# Editing a nanobody against a DUF2200 domain-containing protein

The target is a DUF2200 domain-containing protein from Candidatus Cryptobacteroides sp.

Target sequence: MAVNIFEMAFAKVYPCLIAKAERKGRTRDEVLLVTSWMTGYSPEQLEEMLLSDATYGQFLSGAPAMNPARLDVRGKVCGVQVETIEDPMMRDLRTLDKLVDELAKGWTIEKITGKRI

Starting nanobody, numbered sequentially along the chain: QVQLVESGGGSVQAGGSLRLSCAASGNIDDFLAMGWFRQGPGKEREGVASILTATRSTYYTDSVKGRFTISQDNAKNTIYLQMNSLKPEDTAMYFCAGSRSLLGYLLDPKYYEYWGRGTQVTVSS

A model of the two together, with the target as the first chain:
């Protein structure tokens, strides 16, 4: 079986999501904001984690306050409906990817998060 | 729409080297991950090497570690696979692949949505 992204460094994976948004004219701060909304990490905590040895799995499992509203995120990322994913860790990985994909498609933060900015 | 085109395949004797290229017709930055996959006769397609395009972090299947190197040249919109110390068991059709998302497993072909047509690599003993 292939390399497991959850065992990879957060510092090597998360910048890929930032770049995905930035290539479409969004900002790093917007990516941090949707991440904060989903996980409860502050932007400062995320920046500190980018300087650490934390794995992507530790990032997700260590979230201080996963937002229950994240479970209302619907739609496809690479042809897979996020809401159909059974493994909670894999669902969270793809949910964050979906939020960043929505930023890249030009959605407002309000639309992405509903009314909870 | 991005298309992926491989080149550089061919025949070589065991111990030899080849360099594969995968040129993207669009912007390679649209992919979060890209990789090389291979399929030998009568076998399932397997992951060989992958790269995260933003950070250039690389990953390899165990059988090629130390012999193969994946790399990326954004100016040329291309990824490469440098294959050294080739063995007959490396004989396969090699495919370039890309994904616009992080789907959990970087060497699993089911998580890649964009594929080239492949280039044949044949290693004779």
């Amino acid at each position: 079986m292939a390399v497991n992204i959850f065992e990879m460094a957060f510092a090597k994976v998360y910048p890929c999501l930032i770049a995905k948004a930035e290539r479409k004219g969004r900002t790093r701060d917007e990516v941090l904001l949707v991440t904060s909304w989903m996980t409860g990490y502050s932007p400062e905590q995320l920046e500190e984690m980018l300087l650490s040895d934390a794995t992507y799995g530790q990032f997700l499992s260590g979230a201080p306050a996963m937002n229950p509203a994240r479970l209302d995120v619907r739609g496809k990322v690479c042809g897979v409906q996020v809401e159909t994913i059974e493994d909670p860790m894999m669902r969270d990985l793809r949910t964050l990817d979906k939020l960043v994909d929505e930023l890249a498609k030009g959605w407002t933060i309000e639309k992405i998060t509903g009314k909870r900015i | 729409q991005v298309q992926l085109v491989e080149s550089g395949g061919g025949s070589v004797q065991a111990g030899g080297s080849l360099r594969l290229s995968c040129a993207a017709s669009g912007n390679i930055d649209d992919f979060l991950a890209m990789g090389w996959f291979r399929q030998g006769p009568g076998k399932e397609r397997e992951g060989v090497a992958s790269i995260l395009t933003a950070t250039r972090s690389t990953y390899y299947t165990d059988s090629v570690k130390g012999r193969f190197t994946i790399s990326q040249d954004n100016a040329k919109n291309t990824i490469y696979l440098q294959m050294n110390s080739l063995k007959p068991e490396d004989t396969a059709m090699y495919f370039c692949a890309g994904s616009r998302s992080l789907l959990g497993y970087l060497l699993d072909p089911k998580y890649y949505e964009y594929w080239g047509r492949g280039t044949q690599v044949t290693v004779s003993s």

All structures and binding effects here are computational predictions, not experimental measurements.

## Step 1: L32N/T55L

The predicted effect of L32N/T55L is a large loss in affinity. In the starting design, L32 in CDR1 rests against target C16 and K20, while T55 in CDR2 hydrogen-bonds to the target's K12 backbone. Asparagine gives up nonpolar surface, and leucine lacks threonine's hydroxyl. Either could matter, but the variant cannot be placed reliably on the target.

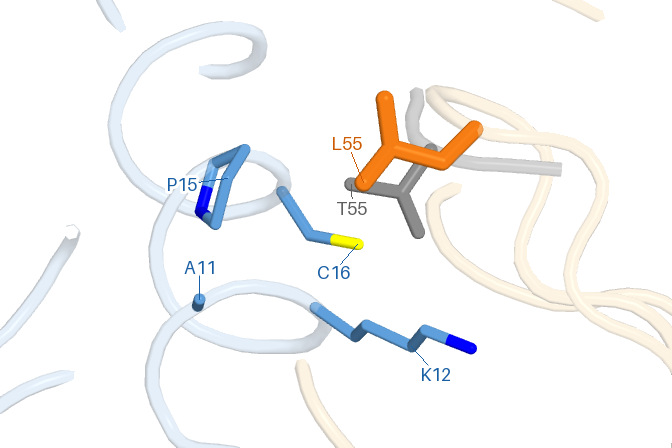
T55L near target K12 and P15, with the old side chain gray, the new one orange and target residues blue. Only one of the repeated predictions is pictured each time, with dashes for its possible hydrogen bonds; only those that persist from model to model count as bonds in the text.

## Step 2: L52F/T55I/G104A

L52F/T55I/G104A is worth a look, because it is predicted to impair binding. L52 in CDR2 sits among target M8, V13 and C16, and G104 in CDR3 forms a backbone hydrogen bond with target I5. Both positions grow, and the hydroxyl at 55 disappears again. Crowding is plausible, though the binding geometry is too uncertain to confirm it. The starting design remains the incumbent.

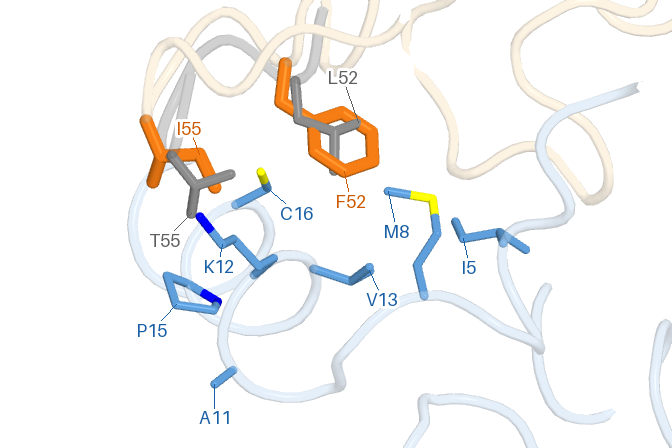
L52F and T55I near target M8, K12, V13 and C16.

## Step 3: D29K/L107M

With D29K/L107M, predicted affinity is roughly maintained. K29 in CDR1 brings a positive charge near target R23 but keeps the backbone hydrogen bond to it. In CDR3, M107 touches target V3 as leucine does. These preserved contacts may explain the tolerance. Neither edit is kept.

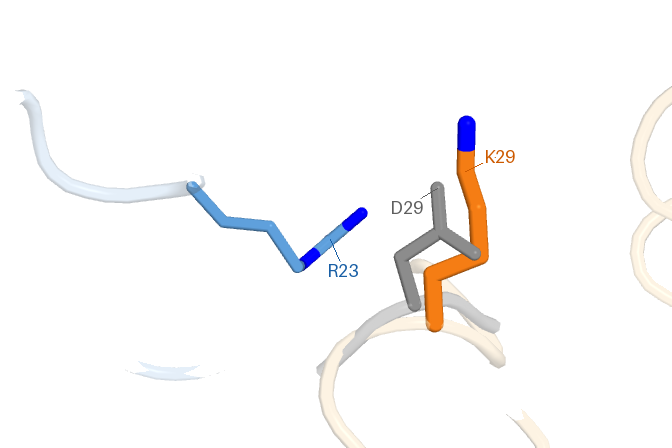
D29K beside target R23.

## Step 4: Y59P/L103G

Under Y59P/L103G, predicted affinity goes up. In CDR2, P59 retains contact with target V3 but loses M8. In CDR3, G103 gives up leucine's contact with target C78 and only grazes M90, L93 and R94. The contacts do not explain the gain, although glycine may let the loop settle more comfortably. This variant becomes the incumbent.

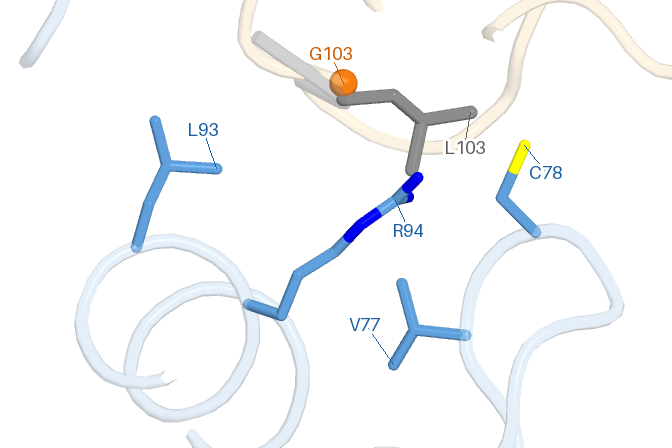
L103G near target C78, L93 and R94.

## Step 5: D29E/L32I/P59Y

According to the structural model, D29E/L32I/P59Y increases binding. Glutamate reaches farther than aspartate, and E29 forms a salt bridge with target R23, as does the binder's unchanged D30. I32 keeps contact with target K20 but leaves C16, while the restored Y59 regains target M8. Charge pairing is a likely contributor, though no edit is isolated. The new incumbent carries D29E/L32I/L103G.

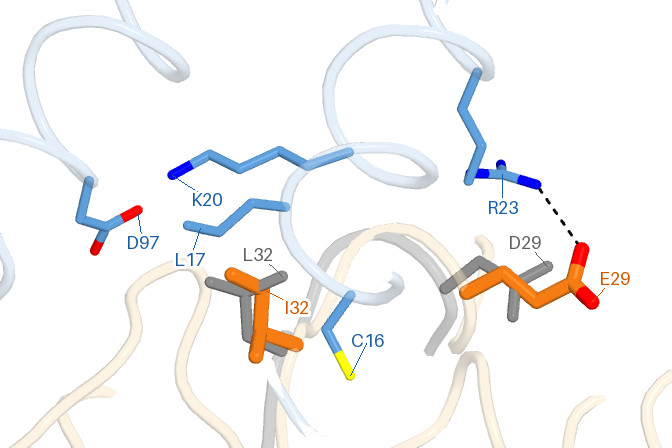
L32I and D29E near target C16, K20 and R23.

## Step 6: D30L/I32Y

D30L/I32Y probably brings a large loss in affinity. Y32 reaches target C16, L17 and D97 and hydrogen-bonds to K20 and D97. However, L30 cannot make aspartate's salt bridges with target R23 and K24, and the binder's E29 also loses its bridge to R23. The added contacts apparently fail to repay the lost charge pairing, so the incumbent stands.

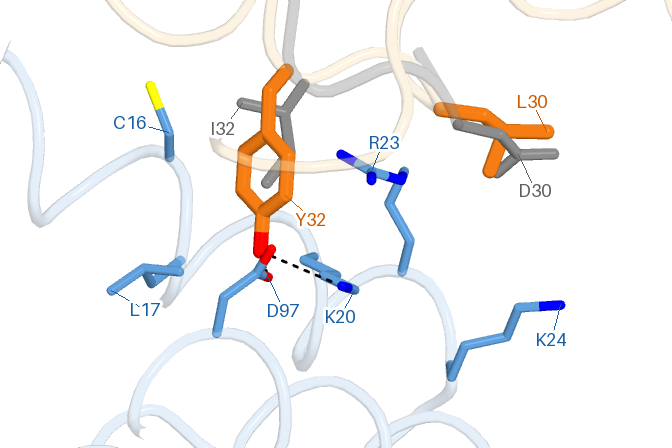
I32Y and D30L near target K20, R23, K24 and D97.

## Step 7: S101L/L106M

The CDR3 pair S101L/L106M is worth a look, because it weakens binding in the model. L101 adds target V77 to serine's contact with C78. M106 keeps the backbone hydrogen bond to target V3 and still touches M8, but loses leucine's packing against V3 and I5. Branched leucine may fill that nonpolar patch better. Both edits are dropped.

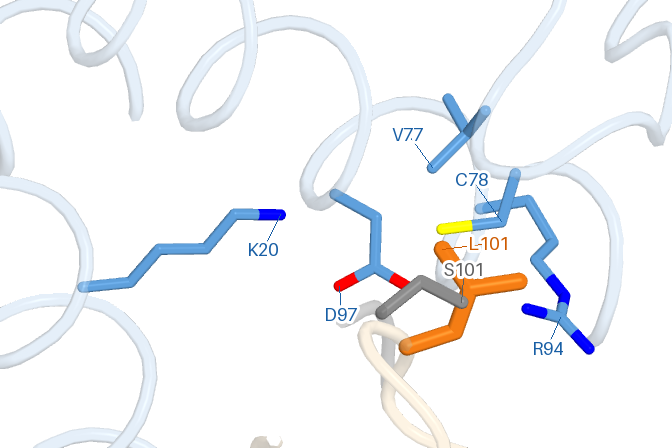
S101L near target V77 and C78.

## Step 8: S101K/G104L/Y105H

With S101K/G104L/Y105H, predicted affinity worsens sharply. K101 reaches target V77 and C78 without forming a salt bridge. L104 keeps its backbone bond to target I5 and meets F6 and M90, while H105 holds target N4 but loses A2. A side chain at 104 may strain the loop despite its added contacts, though any of the edits could be responsible. The incumbent is unchanged.

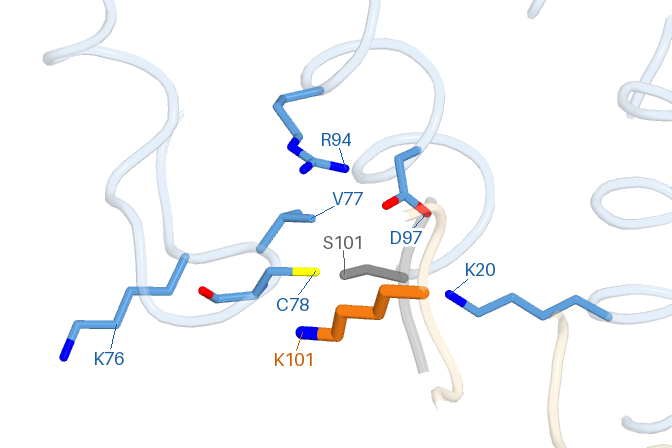
S101K near target V77, C78 and R94.

## Step 9: Y59R/L102G/L107T

Under Y59R/L102G/L107T, predicted affinity falls steeply. In the incumbent, L102 in CDR3 nestles among target I5, V13, L17 and Y56, while Y59 and L107 both cover target V3. The edits remove the side chain from that pocket and put polar groups by V3. Lost hydrophobic packing is the likely cause, but no dependable complex emerges. None is kept.

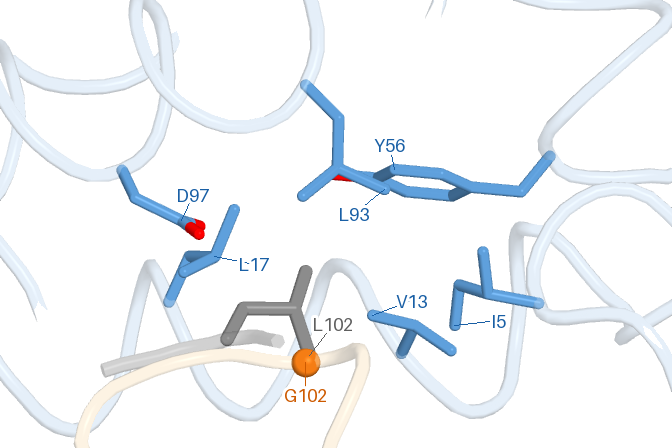
L102G among target I5, V13, L17 and Y56.

## Step 10: L107F/Y111N

According to the structural model, L107F/Y111N strengthens binding. F107 offers a broad aromatic face to target V3, the same residue leucine touches. In CDR3, Y111 only brushes target M90 and R94, and N111 only brushes R94. The contacts change too little to explain the gain or assign it to either edit. Both join the incumbent.

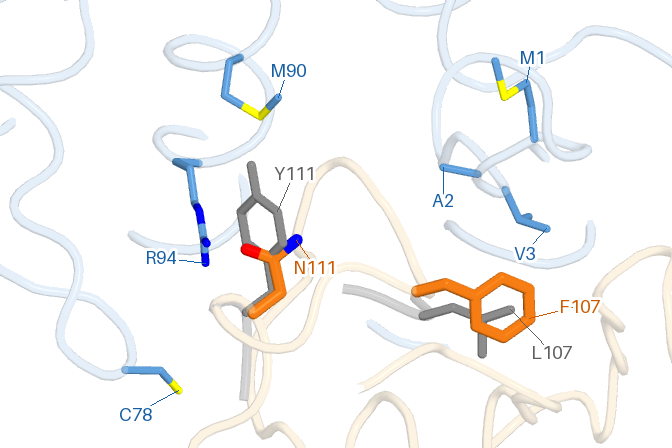
L107F and Y111N near target V3, M90 and R94.

## Step 11: L102D/L106T

L102D/L106T is expected to cause a large loss in affinity. Aspartate would put a charge in the nonpolar pocket of target I5, V13 and L17, close to the acidic D97. Threonine would offer less nonpolar surface to target V3, I5 and M8. These explanations remain inferences, since the variant finds no convincing binding mode. The incumbent keeps both leucines.

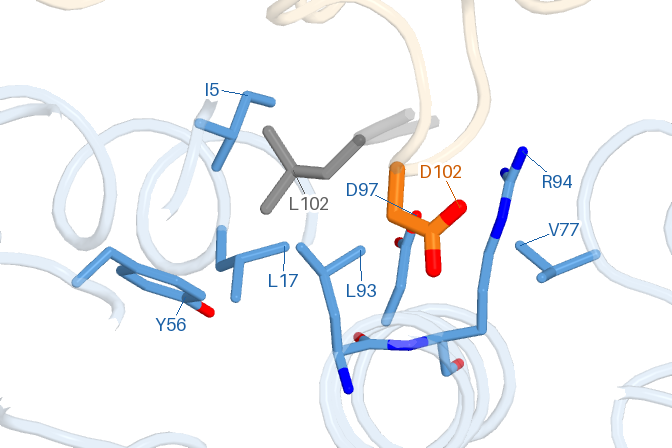
L102D near target I5, L17 and D97, with the variant laid onto the earlier design's pose.

## Step 12: G103Y/F107V

G103Y/F107V is worth a look, because it reduces predicted binding. Y103 leans on target R94, and the smaller V107 touches target A2 instead of V3. Bulk at 103 may be unwelcome, consistent with the earlier gain when leucine was removed, but uncovering V3 could also account for the result. Neither edit is carried forward.

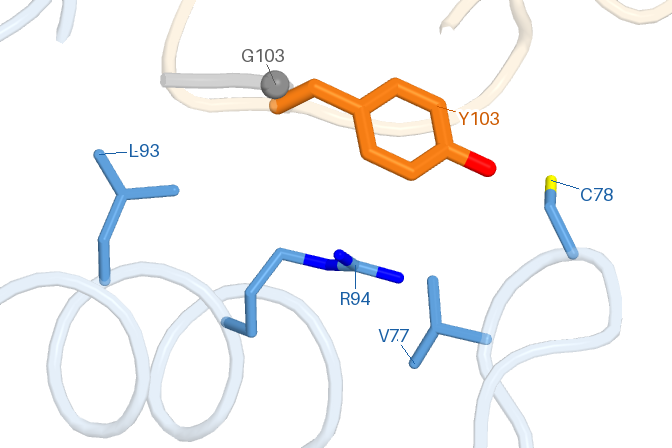
G103Y near target R94.

## Step 13: L52M/S101L

With L52M/S101L, computed affinity worsens greatly. M52 keeps target M8 and C16 but loses V13, and the binder's S57 parts from target K12. L101 again reaches target V77, but sacrifices the hydrogen bond that S101 makes to target R94 in this incumbent. Both looser CDR2 packing and the missing hydroxyl may contribute, and the incumbent stays.

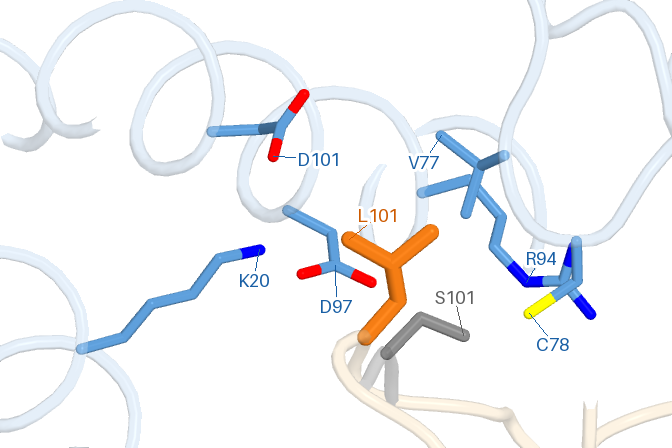
S101L near target V77, C78 and R94.

## Step 14: E29D/Y105V

Under E29D/Y105V, predicted affinity goes down. The shorter D29 makes a backbone hydrogen bond to target R23 but loses the salt bridge. V105 touches target I5 and M8 in place of tyrosine's A2 and N4. The result fits a preference for glutamate's reach, tyrosine's broad ring, or both. The incumbent retains E29 and Y105.

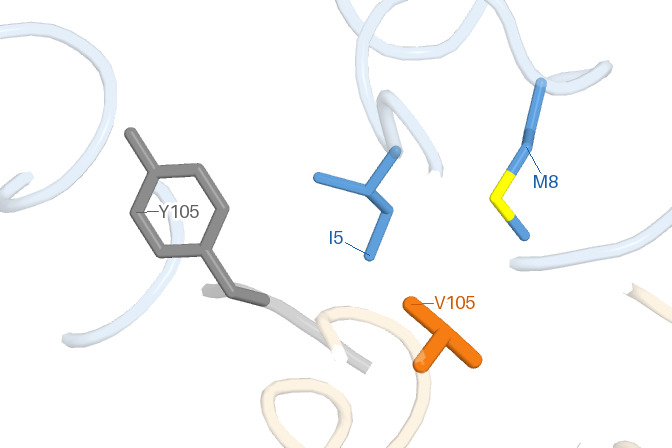
Y105V near target I5 and M8, with the old binder laid onto the new pose.

## Step 15: R100E/S101Y

According to the structural model, R100E/S101Y increases binding. E100 in CDR3 preserves the backbone hydrogen bond to target K20 and removes a positive charge from that neighborhood, although no salt bridge forms. Y101 spreads across target V77, C78, D97 and D101 and hydrogen-bonds to D101. Leucine and lysine at 101 reach V77 too, but neither makes this polar link.

Nearby, the binder's G103 gains backbone hydrogen bonds to target R94 and D97. Contact with target C78 passes from binder E113 to N111, and L52 loses target M8. The new polar network plausibly explains the gain, though the edits share the credit. Both enter the incumbent.

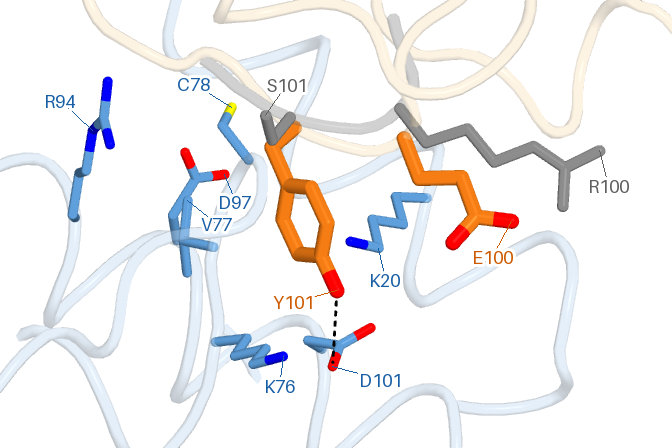
S101Y and R100E near target K20, V77, C78, D97 and D101.

## Step 16: G104R/Y105L

G104R/Y105L probably causes a large drop in affinity. R104 keeps the backbone bond to target I5 and reaches F6 and M90, while L105 retains target N4 but loses M90. Binder Y101 loses its hydrogen bond to target D101, and G103 loses its bonds to target R94 and D97. Added bulk at 104 may shift the neighboring loop. The incumbent is retained.

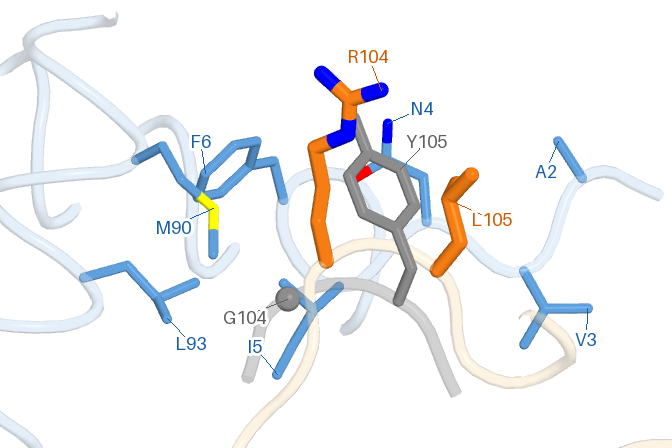
G104R and Y105L near target N4, I5, F6 and M90.

## Step 17: G103R/G104Q

G103R/G104Q is worth a look, because it is predicted to weaken binding. R103 touches target C78, but loses glycine's backbone bonds to R94 and D97 and brings a like charge near R94. Q104 keeps the bond to target I5 and meets F6 and M90. Binder Y101 again loses its hydrogen bond to target D101. Repulsion and loop distortion could both contribute, and neither edit is kept.

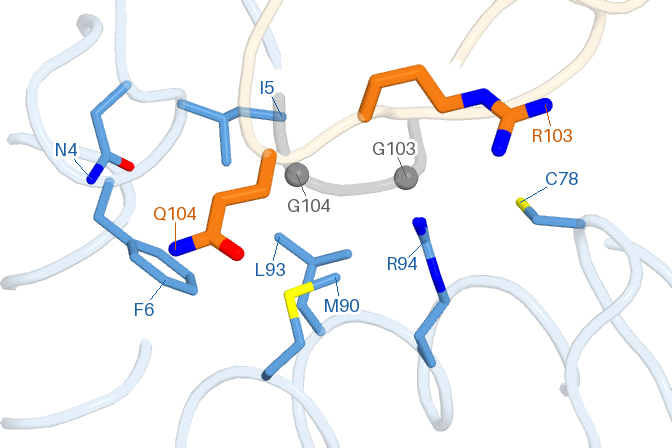
G104Q and G103R near target I5, F6, C78, M90 and R94.

## The final design

The best design overall is the incumbent from step 15, carrying D29E/L32I/R100E/S101Y/L103G/L107F/Y111N. It is predicted to bind far better than the starting nanobody, and its interface is modelled with confidence.

Final sequence: QVQLVESGGGSVQAGGSLRLSCAASGNIEDFIAMGWFRQGPGKEREGVASILTATRSTYYTDSVKGRFTISQDNAKNTIYLQMNSLKPEDTAMYFCAGSEYLGGYLFDPKNYEYWGRGTQVTVSS

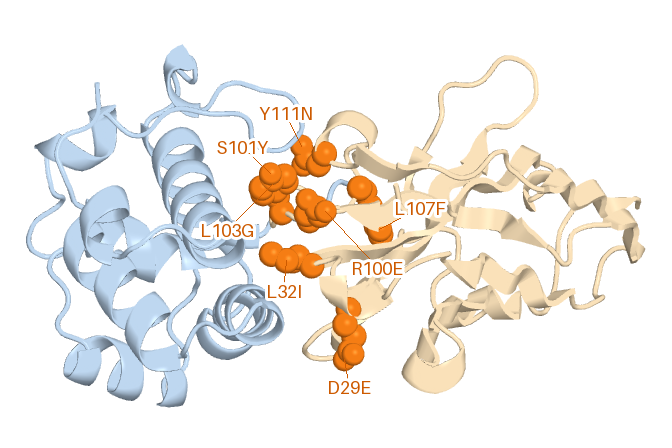
The whole final complex, with the target pale blue, the binder pale orange and side chains that differ from the start as orange spheres.

## What this target wants from a binder

Because every step combines edits, these preferences are inferred from patterns across variants.

The predictions favor an interface carried mainly by CDR3. Leucine at 102 fills the pocket at target V13, L17 and Y56, and leucine at 106 covers target V3, I5 and M8. Backbone hydrogen bonds from binder 104 and 106 hold target I5 and V3. Glycine is favored at both 103 and 104, apparently letting the backbone lie close to the target.

Around this core, the predictions favor aromatic side chains: tyrosine at 101 to bond with target D101, tyrosine at 105 against target N4 and M90, and phenylalanine at 107 over target V3. E100 and N111 accompany predicted gains, but their own contributions are unresolved.

In CDR1, the favored arrangement is acidic E29 and D30 near target R23, with aliphatic I32 against target K20. In CDR2, the predictions support keeping L52 beside target C16 and the small, polar T55. Y59 covers target V3 and M8, although proline is tolerated there.

The predictions argue against shrinking or charging the leucine anchors, adding side chains at 103 or 104, and trading hydrogen bonds or salt bridges for bulk. Touching more of the target does not by itself improve predicted binding.